User: The target is an archaeal DUF4157 domain-containing protein.

Target sequence: MNLIQVNSVEHGTYRLEEIFTNLKQAPILLQVFETKKILDDVFEKTVVIVNDSTHYMHVTNDDASIVIGKKHLHSSEKKILYLDIIHELVHVKQQRKGLDLYDKSYSYVDRPTEIEAYQIAVEEARRLGMNDDEIFEYLHVDWISNEEHKRLASKVGVIV

Starting minibinder: RPKSNKDVEKAKKVFKKLLKAVKKLAKEKGNEDTKKVAEKGLKEIKDLDRPDEVMNSYGKRYVKISELIKEYGDEKVKKLHKEILELV

Predicted structure:
Amino acid sequence: MNLIQVNSVEHGTYRLEEIFTNLKQAPILLQVFETKKILDDVFEKTVVIVNDSTHYMHVTNDDASIVIGKKHLHSSEKKILYLDIIHELVHVKQQRKGLDLYDKSYSYVDRPTEIEAYQIAVEEARRLGMNDDEIFEYLHVDWISNEEHKRLASKVGVIV
Amino acid sequence: RPKSNKDVEKAKKVFKKLLKAVKKLAKEKGNEDTKKVAEKGLKEIKDLDRPDEVMNSYGKRYVKISELIKEYGDEKVKKLHKEILELV
């Protein structure tokens, strides 16, 4: 299941399968998108933008484009990239349902859309055999506090 | 998900300069769509408080800014674009 192939690409605009081979077969995605018909539609229509920024990945509110930093795409471990793209595909589902992915009424770690996306990523991380210490490290975000990091872990069921 | 942006105010400052340069160039070249994209970004900047918000606002404009650079090659816009890419 962590057998996705990640293709090295230059900055530009792509479809999901041009970057992530075998991603569509990940069983978790039928849980996320509920039906094969919706999953097929997402993979057909989702635009992926690779740029030269230093960020990991995000989904835009406007059209559910997935934006990926080229440095992250080229230099990160495939398992981490897999968890990241699963997280972002939850955001694609959320955007398709009309949710605000950047709701200012919540801190980042308390935002329901982030909690759900991390919950799914953690579920997948456990299926891949990651222990709680490894998952806790995965949940680290440089610009949140240690308390926020622990609070996120607690909200998504990671015991440290 | 974001990786990091430890200095939101620096990123906003550079992003604001970039959007102003893009707006000016787009106006000079008659590119109304890109001009409007830059104008919307300038209105958003004052409300951006967190790294993920800055990243989202920039991400929404990336394609239009990149196309403008590819077509016209303006050195000021290119420099500011390279600079913001290091901050988001």
């Amino acid at each position: 299941m962590n057998l996705i192939q990640v293709n090295s690409v230059e900055h530009g605009t792509y479809r999901l399968e041009e970057i992530f081979t075998n991603l569509k077969q990940a069983p978790i995605l039928l849980q996320v998108f509920e039906t094969k018909k919706i999953l097929d539609d997402v993979f057909e229509k989702t635009v992926v933008i690779v740029n030269d920024s230093t960020h990991y990945m995000h989904v835009t509110n406007d059209d559910a484009s997935i934006v990926i930093g080229k440095k992250h795409l080229h230099s990160s471990e495939k398992k981490i990239l897999y968890l990241d793209i699963i997280h972002e595909l939850v955001h694609v589902k959320q955007q398709r349902k009309g949710l605000d992915l950047y709701d200012k009424s919540y801190s980042y770690v308390d935002r329901p859309t982030e909690i759900e996306a991390y919950q799914i990523a953690v579920e997948e991380a456990r299926r891949l055999g990651m222990n709680d210490d490894e998952i806790f490290e995965y949940l680290h975000v440089d610009w949140i506090s240690n308390e926020e990091h622990k609070r996120l872990a607690s909200k998504v069921g990671v015991i440290v | 998900r974001p990786k990091s942006n430890k200095d939101v105010e620096k990123a906003k400052k550079v992003f604001k300069k970039l959007l102003k340069a893009v707006k000016k160039l787009a106006k000079e070249k008659g590119n109304e769509d890109t001009k409007k994209v830059a104008e919307k970004g300038l209105k958003e900047i004052k409300d951006l408080d967190r790294p993920d918000e800055v990243m989202n606002s920039y991400g929404k404009r990336y394609v239009k800014i990149s196309e403008l650079i590819k077509e016209y090659g303006d050195e000021k816009v290119k420099k500011l674009h390279k600079e913001i890419l290091e901050l988001v």

Advisor: Every structure and binding change described here is a computational prediction, not a measurement.

User: What does P2V/R50Q do? Binder loop residue P2 rests against target Y108 and W143. R50, in another loop, hydrogen-bonds to the target's Y106 backbone, near its like-charged R111.

Advisor: Predicted binding is about the same, so the starting design remains the incumbent. V2's backbone bonds to target W143, while Q50 touches that ring and bonds to the Y108 backbone. The contacts gained may simply balance those lost.

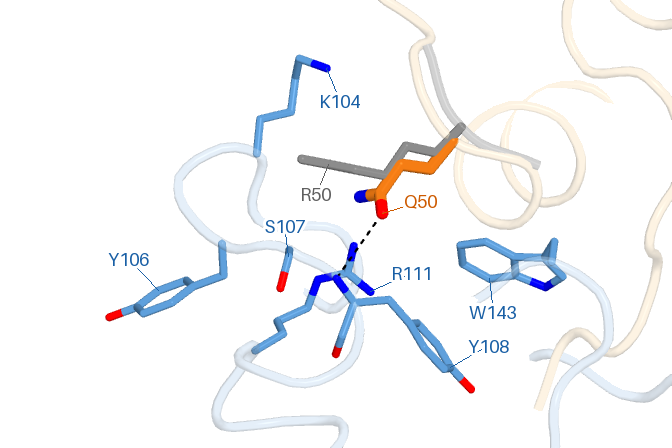
R50Q near target Y106, Y108 and W143, with the old side chain gray, the new one orange and target residues blue. Here and below, any dashes link polar atoms that lie close in one sampled model; the text counts only contacts that most of the models share.

User: And P2V/S4K/M55A? Besides the proline, this replaces S4, which grazes target D142 and W143, and M55 in helix 3, which lies against target H55 and H58.

Advisor: This variant is predicted to bind far better and becomes the incumbent. V2 meets target H58 and bonds through its backbone to W143, K4 lies against Y56, and A55's backbone bonds to H58. Shrinking the methionine may make room for valine, but no mutation can be credited alone.

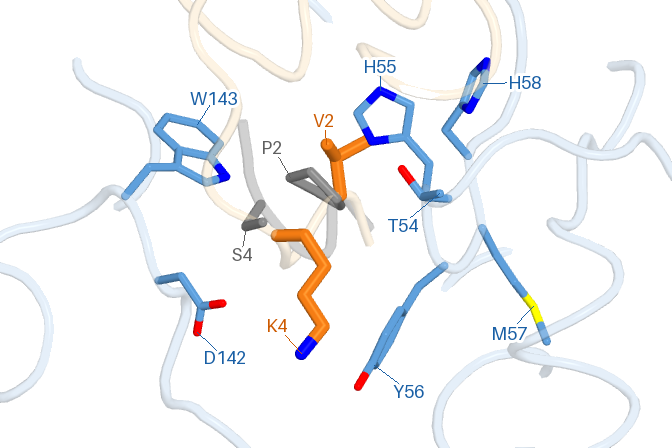
P2V and S4K with target Y56, H58 and W143.

User: What about K4T/G59R? K4 leans on target Y56, and G59 in helix 3 hardly reaches target H58 and T60.

Advisor: The predicted effect is strongly negative. T4 gives up Y56, and although R59 reaches T60, binder V2 loses target H58. Threonine may be too short, or arginine may crowd the helix against the target.

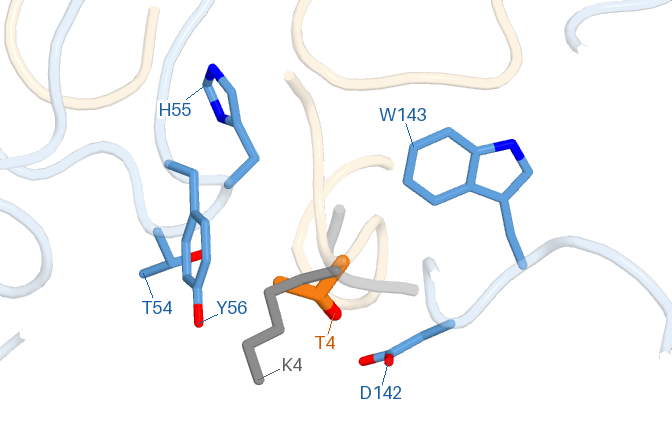
K4T beside target T54, H55 and Y56.

User: How does D52A/N56H/Y58T, all in helix 3, fare? Binder D52 touches target Y102 and W143 and forms a salt bridge with R111. N56 touches target Y102 and bonds to the N61 backbone, while Y58 only brushes target N51.

Advisor: It is expected to hurt badly. No reliable bound arrangement emerges, so the new contacts are unknown. Removing the salt bridge is one plausible cause, and disturbing position 56 is another.

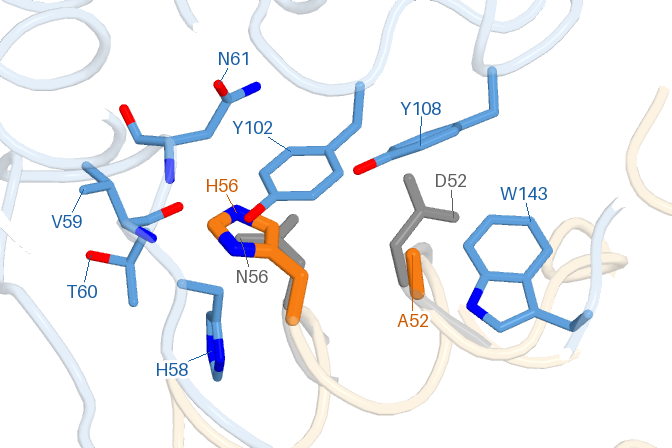
N56H and D52A laid onto the incumbent's pose, near target N61, Y102 and W143.

User: And N56Y alone, at that same contact with target N61 and Y102?

Advisor: It is predicted to bind far worse, and the binder cannot be placed with confidence. A bulky ring probably cannot reproduce asparagine's hydrogen bond in this space.

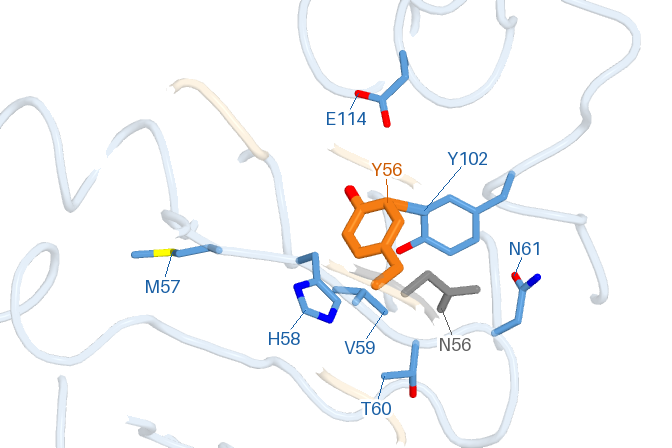
N56Y among target H58, N61 and Y102.

User: What if the mutation there is N56I?

Advisor: The predicted effect is again strongly negative. I56 sits against target H58 and Y102, but its hydrocarbon side chain cannot bond to the N61 backbone, and binder V2, K3 and D52 also lose contacts. This suggests that nonpolar contact cannot replace the polar link.

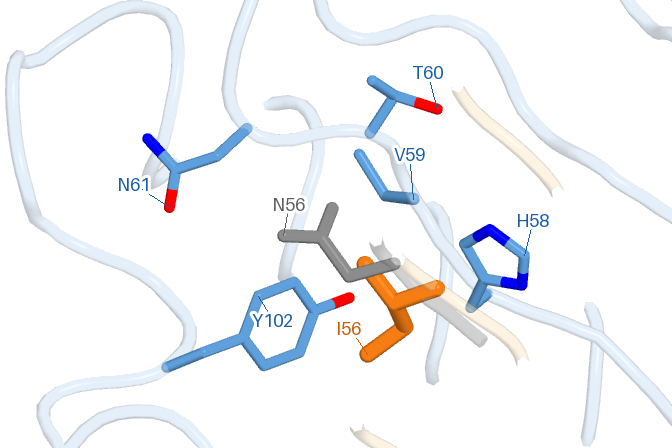
N56I with target H58, N61 and Y102.

User: Consider V2L/K3H/N56A. V2 contacts target H58 and W143, and N56 contacts target N61 and Y102. K3 lies on target Y56, bonds to the H140 and D142 backbones, and pairs with D142's charge.

Advisor: This is expected to hurt greatly, and there is no dependable complex to inspect. Alanine cannot make the N61 bond, and histidine, being mostly neutral, is a poor partner for D142. Either could contribute, as could leucine's extra bulk.

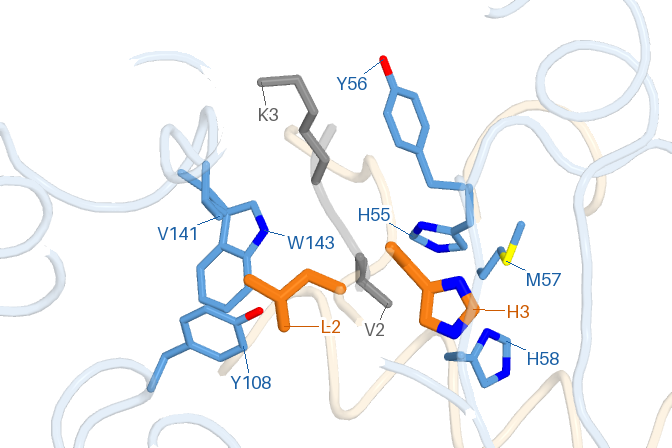
K3H and V2L overlaid on the incumbent's pose, beside target Y56, H58 and W143.

User: What does R1W do? The binder's first residue forms a salt bridge with target D84, lies against Y118 and Y138, and hydrogen-bonds to Y138. Its backbone bonds to target M57 and E88.

Advisor: The variant is predicted to bind far worse. W1 keeps the M57 and E88 bonds, touches target H87 and hydrogen-bonds to D84, but the salt bridge and tyrosine contacts disappear. This acidic site seems to prefer a long, positively charged side chain.

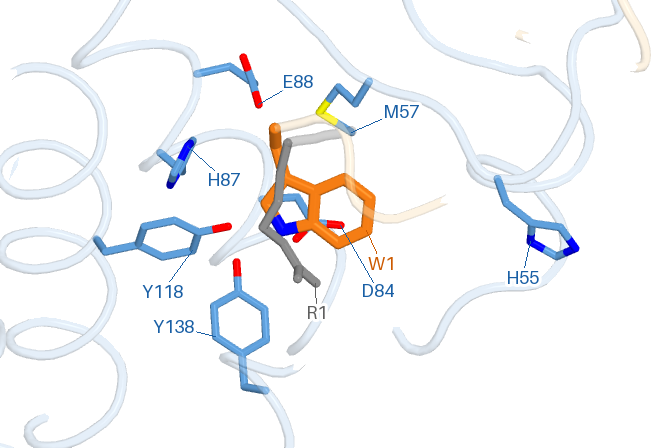
R1W among target D84, H87, Y118 and Y138.

User: And R50L/L85S/E86K? R50 bonds to target Y106 and now touches W143. In helix 4, L85 lies along target N51, D52 and S53, and the backbones of L85 and E86 bond to target T54.

Advisor: The predicted effect is large and negative, with no trustworthy placement of the binder. Leucine cannot make arginine's hydrogen bond, which may matter, but the mutations' effects cannot be separated here.

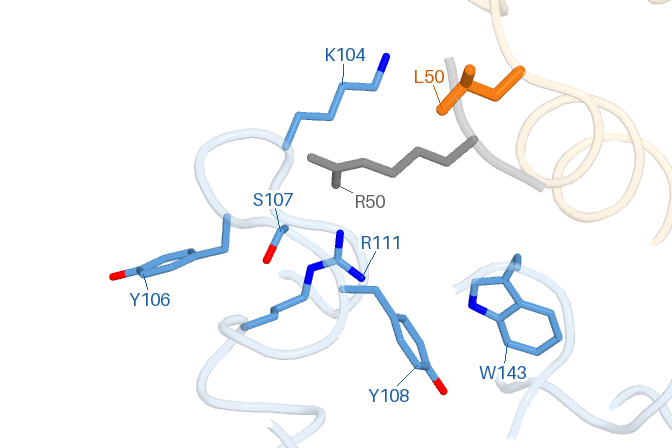
R50L near target Y106, R111 and W143.

User: R50 sits close to the target's positive R111. What happens with R50D?

Advisor: Reversing the charge is expected to hurt severely, and the binding geometry becomes uncertain. Aspartate is probably too short to reach target Y106 and W143 as arginine does. A nearby like charge is not enough to show that a residue is a liability.

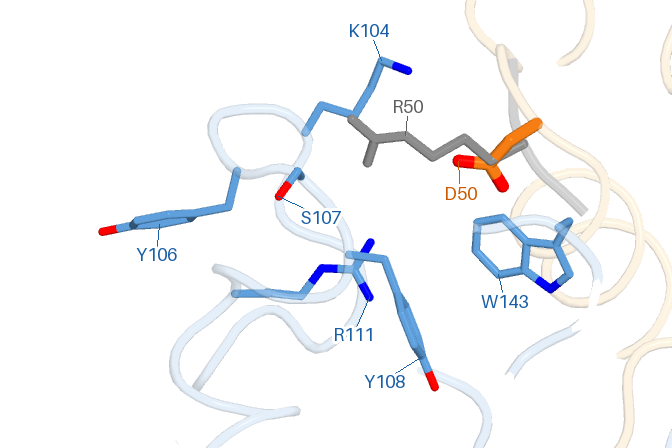
R50D placed on the incumbent's pose, with target Y106, R111 and W143.

User: How about K3G/R50K/L85P? K3 engages target Y56, H140 and D142, R50 meets target Y106 and W143, and L85 follows the target from N51 to T54.

Advisor: It is predicted to bind far worse, without a convincing bound structure. Glycine removes a salt-bridging side chain, and proline may distort helix 4, so this says little about lysine at position 50 by itself.

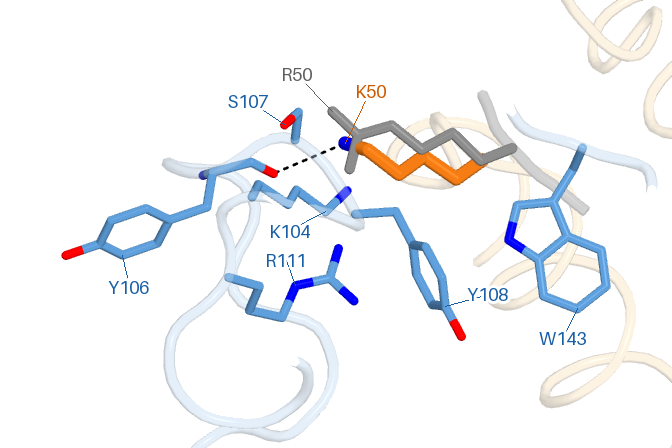
R50K beside target Y106, R111 and W143.

User: And E86D, where the binder's backbone bonds to target T54?

Advisor: The predicted effect is neutral, and the incumbent stays. D86 only skims T54, which suggests that this bond contributes little.

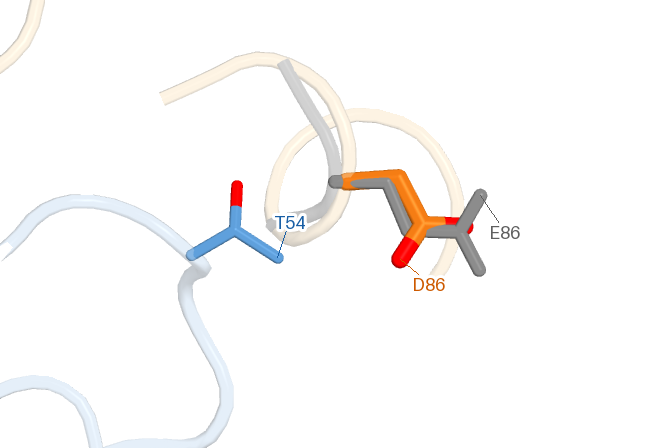
E86D next to target T54.

User: What about K3N alone, changing the lysine that contacts target Y56, H140 and D142?

Advisor: That is expected to hurt. N3 keeps the backbone pairing with D142 and touches target V141, but loses the salt bridge, the H140 bond and the Y56 contact. Lysine's length and charge both appear useful.

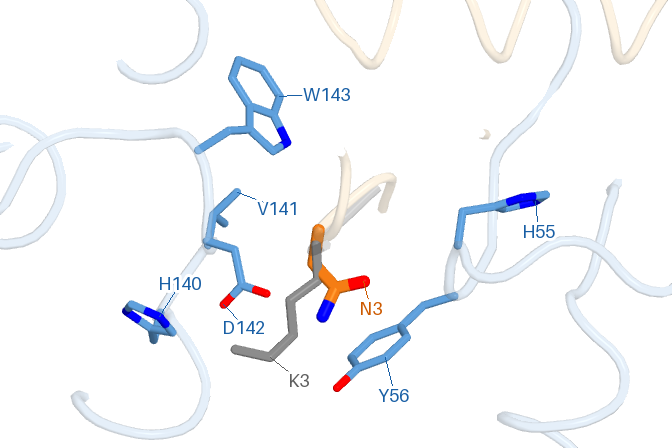
K3N with target Y56, H140, V141 and D142.

User: How does N56E compare with the asparagine that links to target N61 and Y102?

Advisor: It is predicted to bind better and becomes the incumbent. E56 keeps the N61 backbone bond and the Y102 contact while adding target H58 and T60. Glutamate can still accept a hydrogen bond, and its longer chain offers more surface, which apparently outweighs the nearby negative charge of target D62.

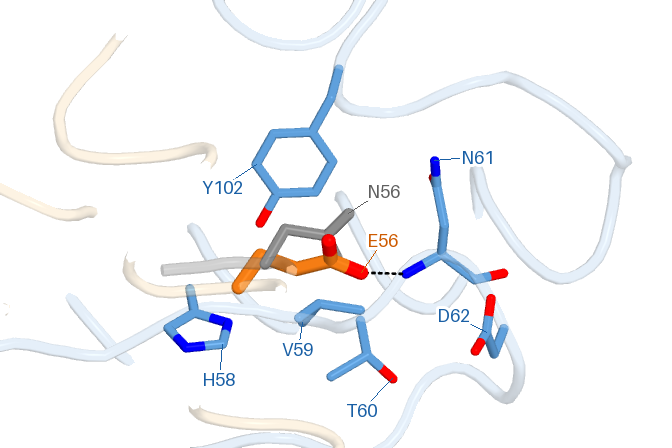
N56E among target H58, T60, N61, D62 and Y102.

User: And K6I/L85S? In this incumbent, loop residue K6 has no lasting target contact, and L85 touches target D52.

Advisor: The predicted effect is positive, so both mutations are carried forward. I6 makes no stable contact either. S85 still touches target D52 and adds a bond from its backbone to S53. Elsewhere, V2 pairs backbones with target M57, and V88 settles against S53. Serine may let the binder's tail sit closer, though its share is not isolated and the contacts explain no role for I6.

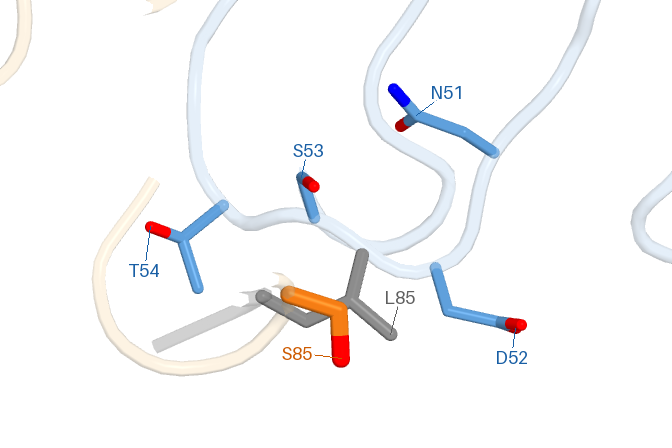
L85S beside target D52, S53 and T54.

User: What does R1N/K3T do? R1 holds target D84, H87, Y118 and Y138, while K3 holds target Y56, H140 and D142.

Advisor: This variant is predicted to bind worse. The N-terminus rearranges: N1 moves to target H58, Y102 and E114, V2 shifts onto target Y56, D84 and H87, and T3's backbone bonds to target W143. These contacts probably fail to repay the lost salt bridges to D84 and D142.

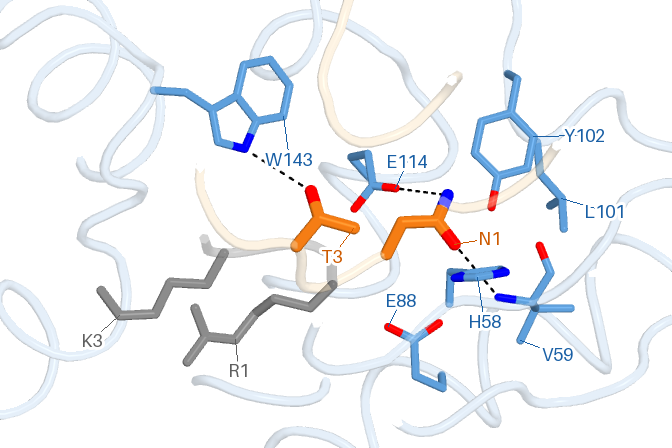
R1N and K3T with target H58, Y102, E114 and W143.

User: And N5A/R50L? Both loop residues touch target W143, and R50 also bonds to the Y106 backbone.

Advisor: The pair is expected to hurt greatly, and no credible complex results. Both variants containing R50L fare badly, which fits a need for a hydrogen-bond donor there, although losing N5 could also matter.

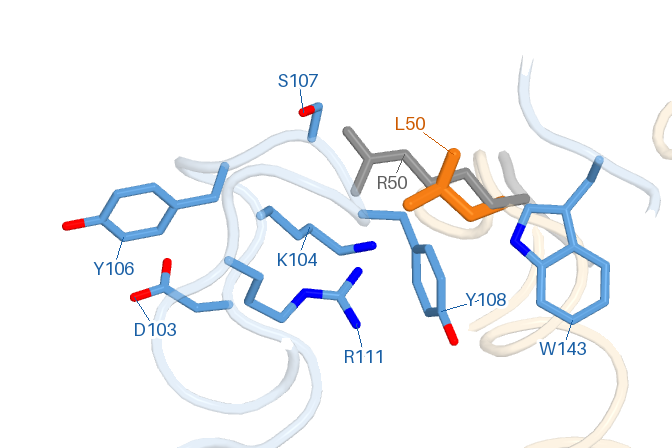
R50L near target Y106, Y108 and W143.

User: Which design ranks highest overall?

Advisor: The one carrying P2V/S4K/K6I/M55A/N56E/L85S. It is predicted to bind far better than the start, with a confidently modelled interface.

Its sequence: RVKKNIDVEKAKKVFKKLLKAVKKLAKEKGNEDTKKVAEKGLKEIKDLDRPDEVAESYGKRYVKISELIKEYGDEKVKKLHKEISELV

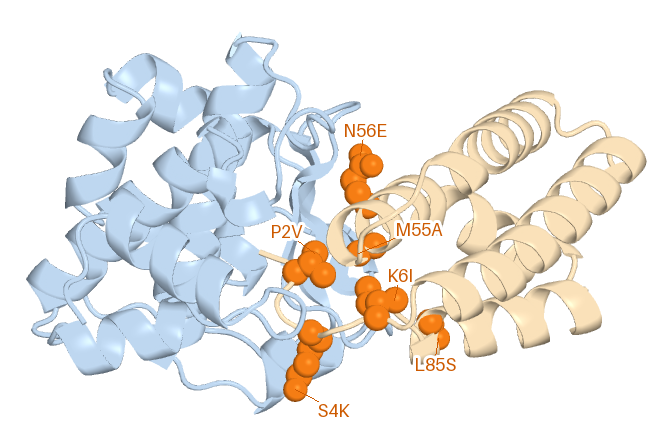
The final complex, with the target pale blue, the binder pale orange and side chains that differ from the start as orange spheres.

User: What does this target want from a binder?

Advisor: The predictions favor an N-terminal loop with long, positive side chains: R1 for target D84, Y118 and Y138, and K3 for target Y56 and D142. Binder V2, K4 and a small A55 are favored as a group around target Y56 and H58.

In helix 3, they favor a flexible hydrogen-bond acceptor at position 56 for the target's N61 backbone, with glutamate ahead of asparagine. Binder D52 supplies an acid for target R111, though it is never changed alone. Position 50 appears to suit a long polar residue beside target W143, namely arginine or perhaps glutamine. The C-terminal end seems more forgiving, accepting D86 and, alongside I6, S85.

The predictions argue against removing the positive charges at binder positions 1 and 3, putting tyrosine or isoleucine at 56, and using aspartate, or probably leucine, at 50.